Our target was a thioredoxin from the bacterial candidate phyla, or possibly one domain of that protein.

Target sequence: MKEQESATADNPLSKALKSKRPVLADFGRGTCIPCKMMQPILEKLQKEYAGKAEVLIIDVGEYAALARKYKIMMIPTQIFFDPSGKEVYRHQGFMPEQDIIAQLKKMGVE

The site was a largely hydrophobic surface of helices and loops, and the binder was a nanobody of 121 residues.

Starting sequence: QVQLVESGGRLVQTGGSLRLSCAASGDTERIYLEGWFRQAPGKEREFVAAIELRGGSKYYADSVAGRFTISRDNAKNTVALQMNSLKPEDTAIYYCAAEYIGRGFGNADYWGQGTQVTVSS

In silico complex, binder last:
């Protein structure tokens, strides 16, 4: 159950940013072709990086205010946050699994 | 505004090869990604392969990597899927798909009618 929807209050991203772990947030929607290509990759990485990094799949229709706050201009868009909560990188479009892993390694995640 | 027509699906034996083709017509200049999805009976439609029209980057599902090759003929506005070393697990309806450049979150998806591929033991 979602307790509230707000760009500045509790949402999946704000909760993940409090974890003090690196965060990957994929902003997307199940109806776009490159979003469909991302889905199995993100599900795999959620499992592989459990306890090491937060991997989020954020539906822009459900969290429209959050998408506007982060200026999501196209989907899918991946945003990477360091443990301090700073955005350190973003990518627009389909991002291959190997590129995601490479970016996480740059951020100190094995 | 875009029409996609698949061809080439048929019955083949395990270990065989097959080439699918997808012809695109209409306002094709705004397509930036084309590819193939498939749907086996009782399963959800799954990604197979895609090619970016700018740059030519190619992407494959793990289940088909090394066996399938996607290619594009810009002059004929066609995308092909060469399928080698076919397995019974590759049996599915194969759909051509294209992602159209849109604004914001409203990119347009176009889908073909599907072509049946059956791989027998």
């Amino acid at each position: 159950m979602k307790e509230q929807e707000s760009a500045t209050a509790d949402n999946p991203l704000s909760k993940a940013l409090k974890s003090k772990r690196p965060v990957l947030a994929d902003f997307g929607r199940g109806t776009c072709i490159p979003c469909k290509m991302m889905q199995p990759i993100l599900e795999k990485l959620q499992k592989e990086y459990a306890g090491k990094a937060e991997v989020l799949i954020i539906d822009v229709g459900e969290y429209a205010a959050l998408a506007r706050k982060y200026k999501i201009m196209m989907i899918p868009t991946q945003i990477f946050f360091d443990p301090s909560g700073k955005e350190v990188y973003r990518h627009q479009g389909f991002m291959p699994e190997q590129d995601i892993i490479a970016q996480l390694k740059k951020m100190g995640v094995e | 505004q875009v029409q996609l027509v698949e061809s080439g699906g048929r019955l083949v034996q395990t270990g065989g090869s097959l080439r699918l083709s997808c012809a695109a017509s209409g306002d094709t200049e705004r397509i930036y990604l084309e590819g193939w999805f498939r749907q086996a009976p009782g399963k959800e439609r799954e990604f197979v392969a895609a090619i970016e029209l700018r740059g030519g980057s190619k992407y494959y599902a793990d289940s088909v990597a090394g066996r399938f090759t996607i290619s594009r003929d810009n002059a004929k506005n066609t995308v092909a899927l060469q399928m080698n070393s076919l397995k019974p697990e590759d049996t599915a309806i194969y759909y051509c798909a294209a992602e159209y450049i849109g604004r914001g979150f409203g990119n347009a998806d176009y889908w073909g009618q599907g072509t049946q591929v059956t791989v027998s033991s």

Numbering ran sequentially along each chain, without an antibody scheme. On the target, Ile33, Pro34 and Met37 lay in a helix, flanked by Phe94 and Pro96 and by a patch including Val60 and Ile72 to Ile75. All the structures, and every gain, loss or tie, were computed rather than measured. Each variant was built on the best design so far, which I'll call the reference. Replacements always name binder residues.

We began with Tyr59Val + Asn107Ser. Tyr59, in CDR2, lay against the target's Met37, Phe94 and Pro96, while Asn107, in CDR3, grazed its Ile75. The reference was predicted to remain the better binder by far. The variant had no reliable binding pose. Valine may have been too short to replace the ring, but the two effects could not be separated.

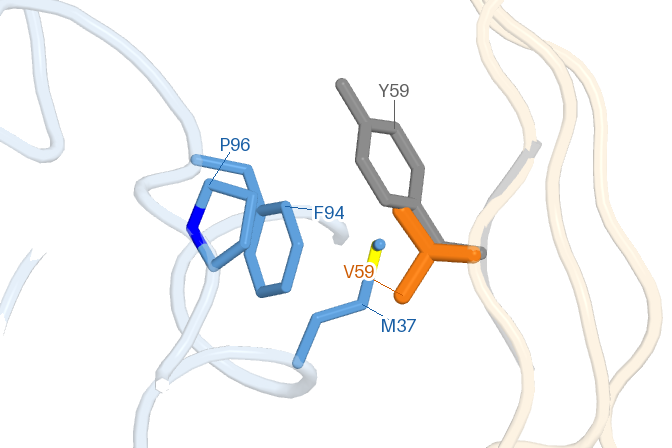
Tyr59Val, laid onto the reference pose near target Met37, Phe94 and Pro96, with the old side chain gray, the new one orange and target residues blue. The close-ups each come from a single predicted structure, whose polar contacts are dashed; the discussion ignores those that don't recur across predictions.

Tyr59Glu changed that same tyrosine alone. Introducing it sharply lowered the predicted affinity. No convincing complex emerged, plausibly because a carboxylate is costly to bury against three nonpolar side chains.

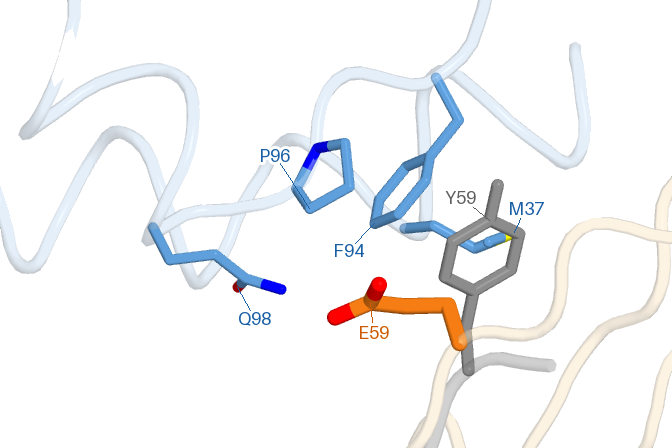
Tyr59Glu beside target Met37, Phe94, Pro96 and Gln98.

Leu33His + Tyr59Trp changed it again, along with a CDR1 leucine that rested on the target's Pro34. The computed consequence for complex formation was a large loss. The pose was uncertain. Tryptophan's bulk or histidine's polarity could each have spoiled the fit.

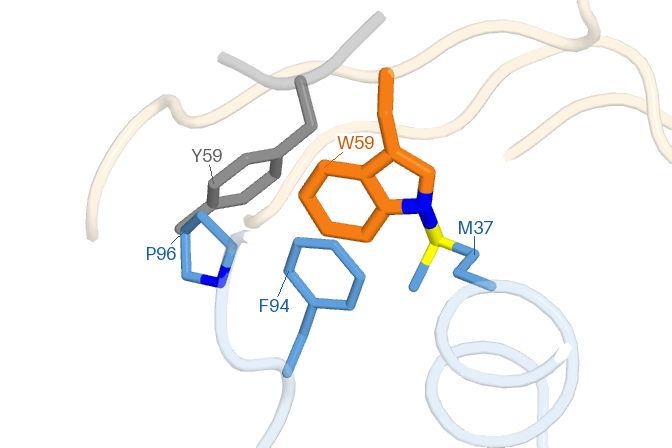
Tyr59Trp beside target Met37, Phe94 and Pro96.

Leu33Trp then tested the leucine on Pro34 by itself. By the prediction, it probably left the binder holding the target far less tightly. With no dependable pose to inspect, I can only infer that this spot needed something of leucine's size and shape.

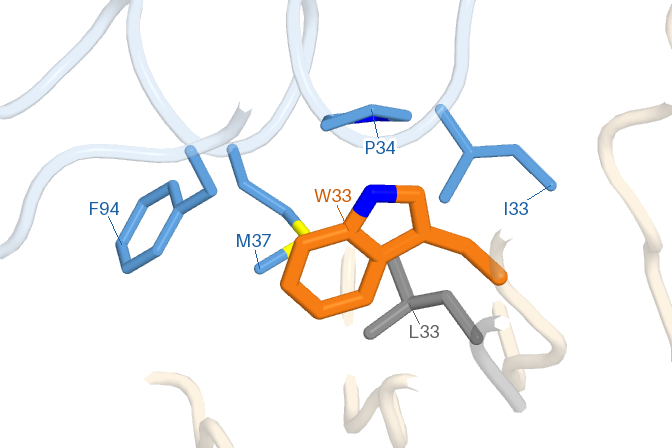
Leu33Trp beside target Ile33, Pro34, Met37 and Phe94.

Next came Glu52Phe + Phe105Tyr. Glu52, in CDR2, had no lasting contact, and Phe105, in CDR3, sat against the target's Val60, Ala67, Ile72 and Ile75. The variant was predicted to outperform the reference, and took its place. Phe52 now covered the target's Met37 and Phe94, and the binder's Leu33 also reached Met37. Tyr105 gave up Ala67 but kept its other partners and hydrogen-bonded to the backbone of Ile72. The added nonpolar burial, the new bond or both could have helped.

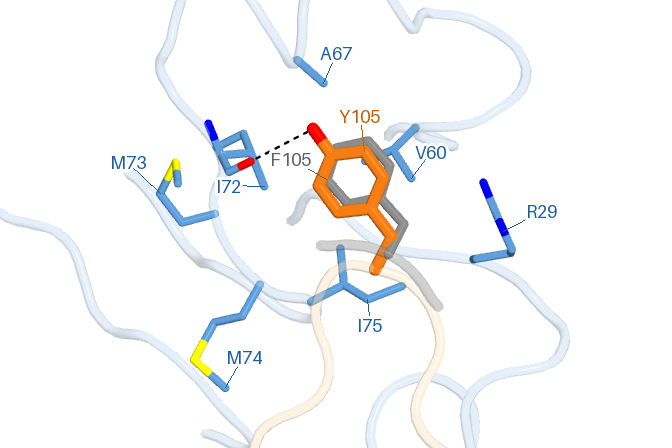
Phe105Tyr among target Val60, Ala67, Ile72 and Ile75.

Ala97Tyr + Arg103Leu altered two CDR3 residues, an alanine that now just brushed the target's Ile33 and an arginine with no regular partner. These replacements cut the modelled affinity severely. No pose could be trusted, perhaps because a tyrosine ring would not fit where a methyl group had been.

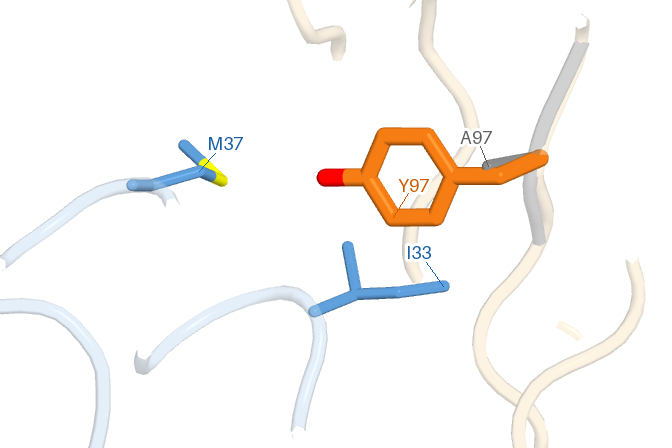
Ala97Tyr, laid onto the reference pose near target Ile33 and Met37.

Gly104Ile + Gly106Leu flanked the binder's Tyr105. Gly104 skimmed the target's Met73, Met74 and Ile75, while Gly106 made no steady contact. For complex formation, the predicted result was a loss. Yet Ile104 packed against Met73 and formed a backbone hydrogen bond with it, and the binder's Asp62 no longer sat near the like-charged Glu97 of the target. Leu106 found no partner. These contacts did not explain the decline, so the loop may have needed a conformation that glycine allows.

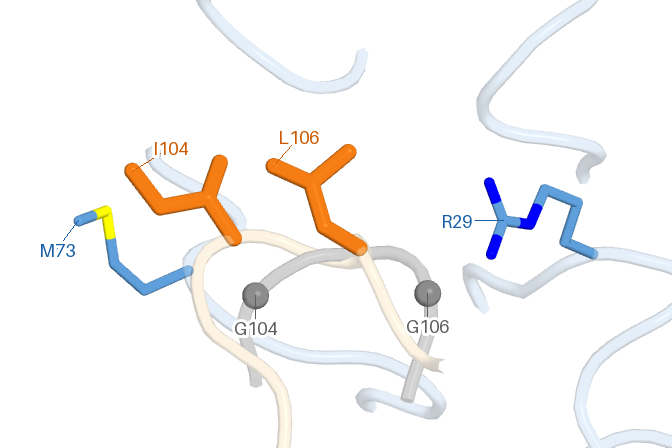
Gly104Ile + Gly106Leu near target Arg29 and Met73.

In Leu33Phe + Tyr59Ile, the outgoing leucine touched the target's Pro34 and Met37, and the tyrosine its Phe94 and Pro96. The pair was expected to leave binding much weaker. The complex was poorly defined, and both positions had already proved sensitive on their own.

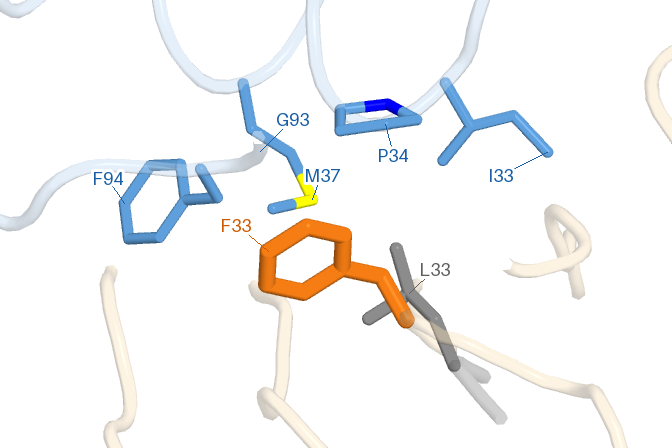
Leu33Phe beside target Ile33, Pro34, Met37 and Phe94.

Tyr59Leu put an aliphatic side chain on Phe94 and Pro96, with no other change. The reference came out far ahead in predicted binding. The variant found no secure pose, suggesting that hydrophobicity alone could not substitute for tyrosine's flat ring.

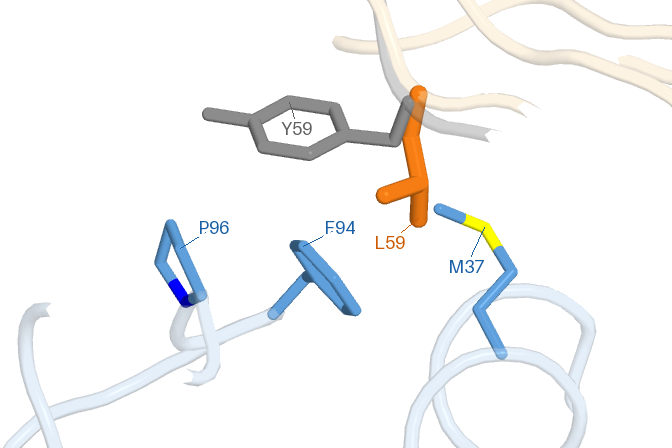
Tyr59Leu beside target Met37, Phe94 and Pro96.

With Tyr32Arg + Glu99Trp, we replaced a CDR1 tyrosine that grazed the target's Pro34 and a CDR3 glutamate lying against its Ile33 and Pro34. Computed affinity fell steeply, and the pose became unreliable. In the starting design Glu99 had hydrogen-bonded to the backbone of Ile33, a role tryptophan probably could not fill, though Arg32 may have contributed too.

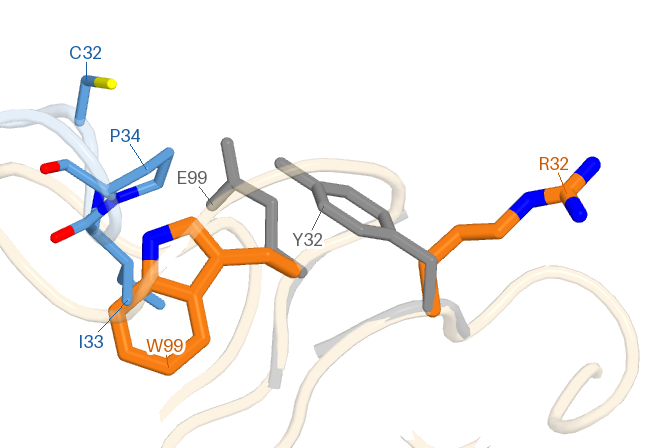
Tyr32Arg + Glu99Trp, laid onto the reference pose near target Cys32, Ile33 and Pro34.

Then came Ala98Tyr + Tyr105Leu. Ala98 lightly touched the target's Ile33, and Tyr105 contacted its Val60, Ile72 and Ile75. The modelled effect on complex formation was a heavy loss. No credible pose remained. Leucine lacked both the ring and the hydroxyl, and Tyr98 might also have crowded the base of CDR3.

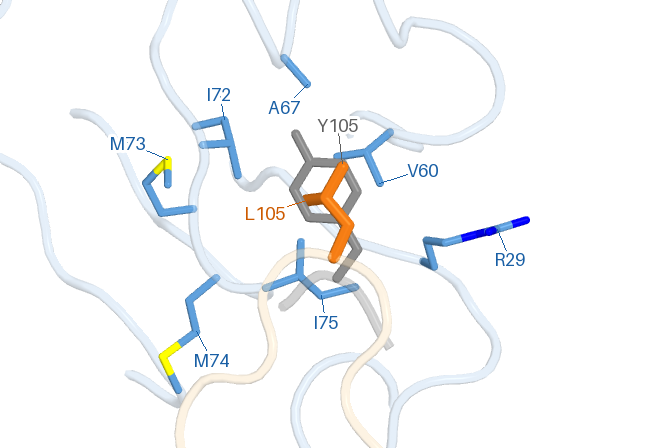
Tyr105Leu among target Val60, Ile72, Met73 and Ile75.

Leu33Met + Ala50Trp changed two residues that shared the target's Met37, with Leu33 also on Pro34. This variant was predicted to bind far less tightly. Its placement was uncertain. Tryptophan in an alanine's space was the obvious suspect, but methionine was never tested alone.

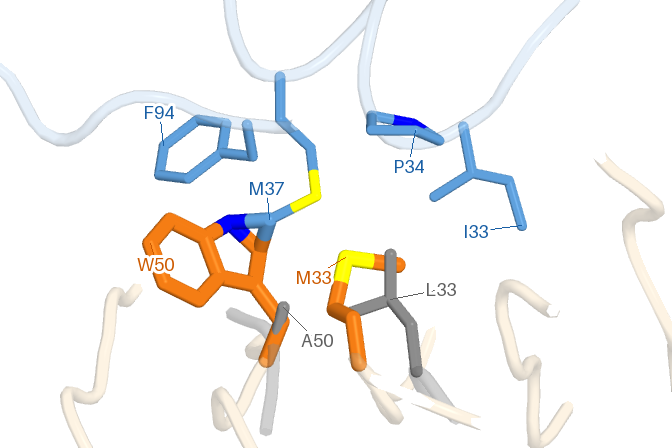
Leu33Met + Ala50Trp near target Ile33, Pro34, Met37 and Phe94.

Phe52Leu + Tyr105Phe revisited the ring on the target's Met37 and Phe94 and the tyrosine bonded to its Ile72. The reference was computed to stay much the stronger binder. Leu52 made no lasting contact, and Phe105 kept Val60 and Ile72 but lost Ile75 and the hydrogen bond. The binder's Leu33 also left Pro34, and its Asp62 lost both a salt bridge to the target's Lys44 and its proximity to Glu97. The whole interface seemed to loosen, though neither replacement could be singled out.

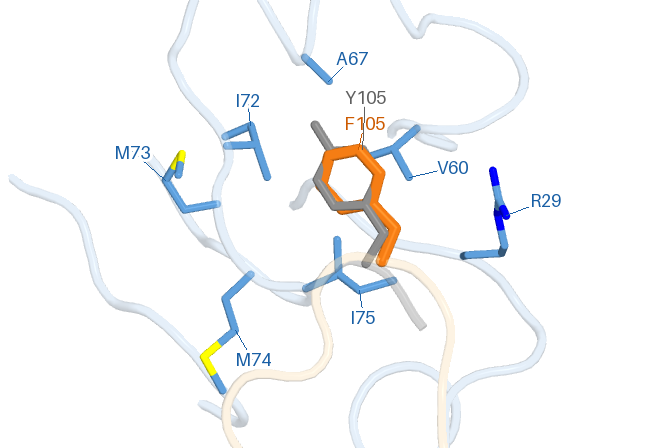
Tyr105Phe among target Val60, Ile72, Met73 and Ile75.

Tyr59Gly removed the side chain lying on the target's Phe94 and Pro96 altogether. It greatly reduced the predicted affinity. There was no well-defined complex, consistent with tyrosine providing a fit that none of its substitutes had reproduced.

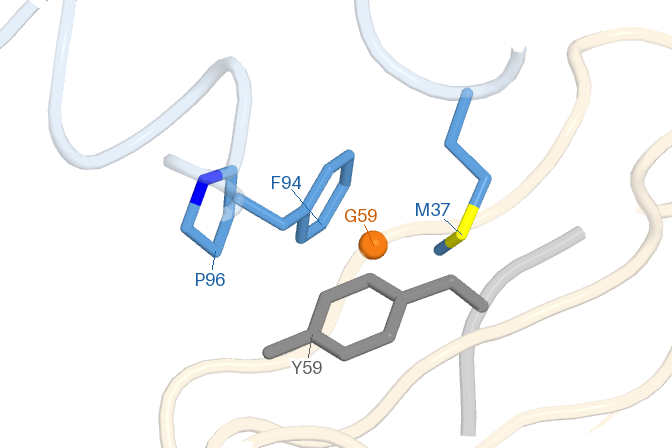
Tyr59Gly beside target Met37, Phe94 and Pro96.

Ile101Arg changed a CDR3 residue with no steady target contact. The computed consequence was a gain in complex formation, and this became the reference. Arg101 had no steady partner either, so the contacts offered no explanation. A polar side chain may simply have suited this part of the loop.

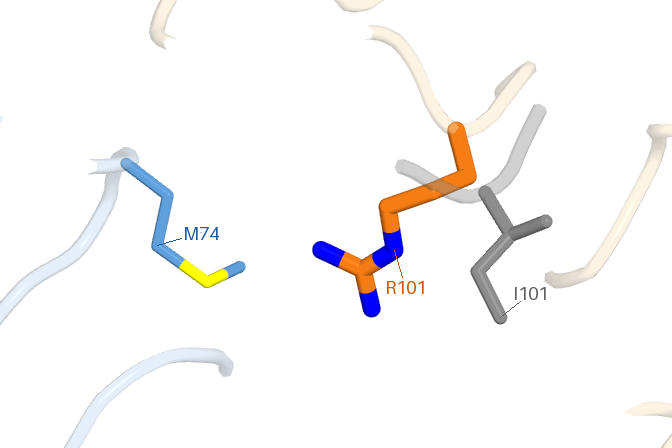
Ile101Arg near target Met74.

Arg54Ser shortened a CDR2 residue that likewise had no regular partner. In the prediction, it left the binder holding on about as tightly, and the reference stayed. Serine also made no contact, as one would expect away from the interface.

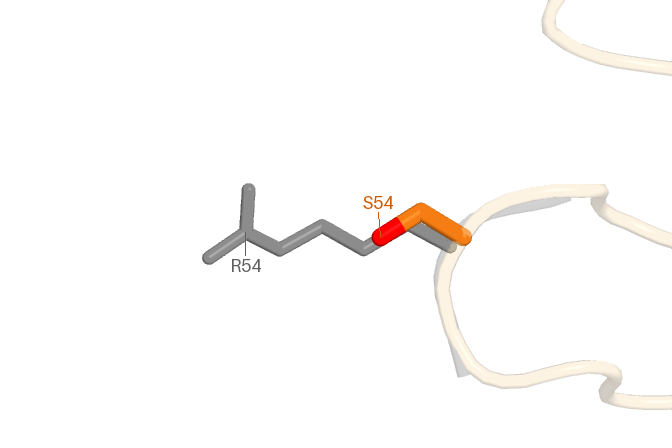
Arg54Ser, with no target residue close enough to be drawn.

Arg54Ser + Arg103Ser removed that arginine together with another uninvolved one in CDR3. The variant was predicted to roughly match the reference, and was not kept. Neither serine engaged the target, and apparently neither charge was needed.

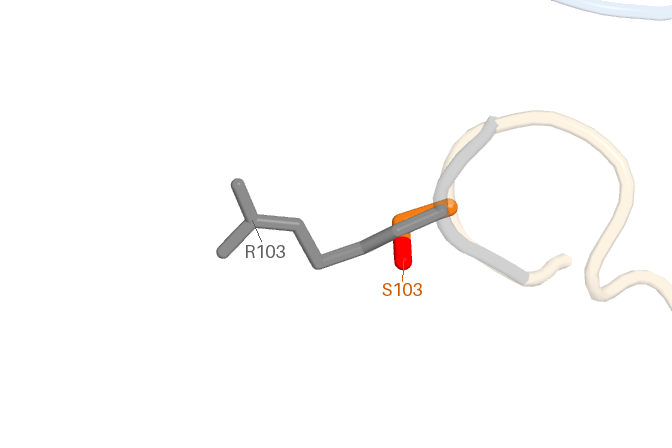
Arg103Ser, with no target residue near enough to show.

In Leu33Phe + Tyr110Gly, the leucine now lay against the target's Ile33, Pro34 and Met37, while the CDR3 tyrosine had no steady contact. Modelled affinity dropped a long way, and the pose was again doubtful. That fitted the other changes to Leu33, although losing Tyr110 could also have unsettled the loop.

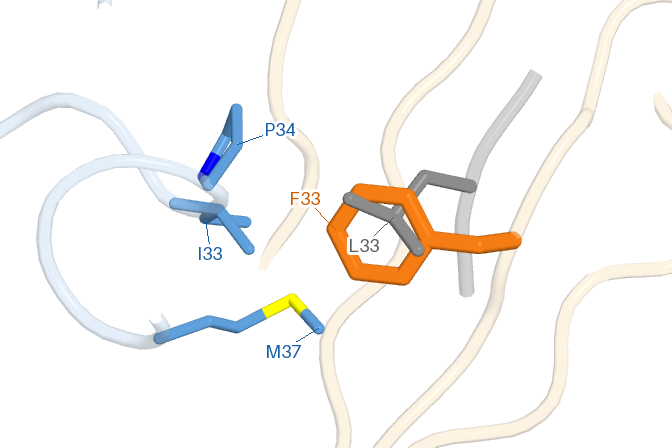
Leu33Phe beside target Ile33, Pro34 and Met37.

Tyr100Arg + Asp109Pro replaced a CDR3 tyrosine without a regular partner and an aspartate resting on the target's Ile33. The predicted effect on complex formation was a gain, giving us a new reference. Arg100 made no steady contact, and Pro109 still lay on Ile33. Proline may have offered a less polar surface or stiffened the loop, but its share of the gain was not isolated.

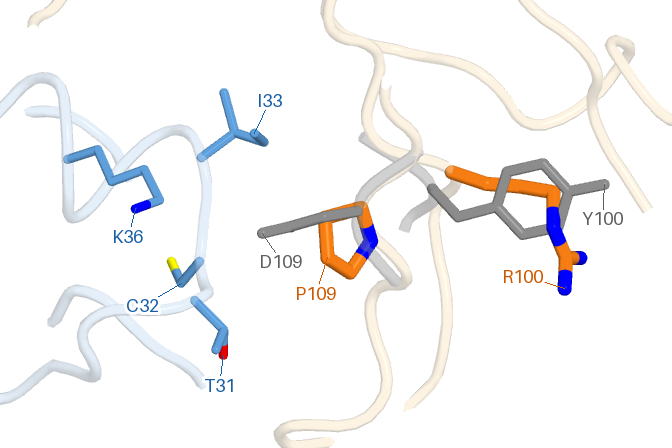
Tyr100Arg + Asp109Pro near target Thr31, Cys32, Ile33 and Lys36.

That variant was the best overall, carrying Glu52Phe + Tyr100Arg + Ile101Arg + Phe105Tyr + Asp109Pro. It had a confidently modelled interface and was predicted to bind far better than the starting design.

Final sequence: QVQLVESGGRLVQTGGSLRLSCAASGDTERIYLEGWFRQAPGKEREFVAAIFLRGGSKYYADSVAGRFTISRDNAKNTVALQMNSLKPEDTAIYYCAAERRGRGYGNAPYWGQGTQVTVSS

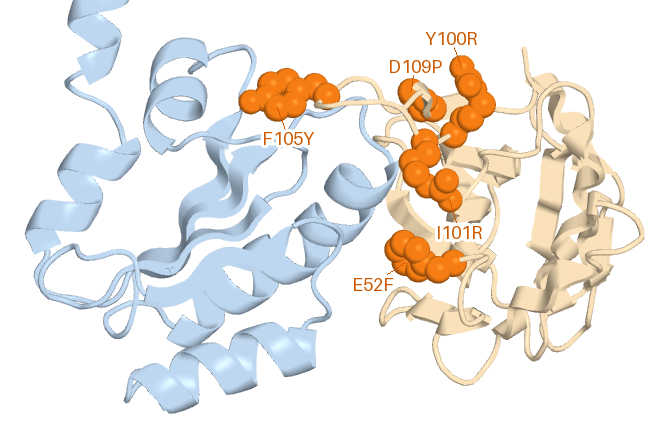
The final complex, with the target pale blue, the binder pale orange and side chains that differ from the start as orange spheres.

So what did this target want? The predictions favored closely fitted nonpolar cover for its Ile33, Pro34 and Met37, supplied by the binder's Leu33, Phe37, Phe47, Ala50, Pro109 and Trp111. They favored tyrosine at binder position 59, over the target's Phe94 and Pro96, with Phe52 alongside on Met37 and Phe94. The binder's Tyr105 filled the patch of Val60 and Ile72 to Ile75 and bonded to the backbone of Ile72, although it was only ever changed in pairs. Its Glu99 bonded to the backbone of the target's Ile33, and its Asp62 paired with Lys44 despite the nearby Glu97.

Outside the contacts, the favored design had arginines at binder positions 100 and 101, while those at 54 and 103 seemed dispensable. The predictions argued against replacing Tyr59 or Leu33 and, less directly, against bulky side chains in place of the binder's Ala50, Ala97, Ala98, Glu99 or the glycines flanking Tyr105.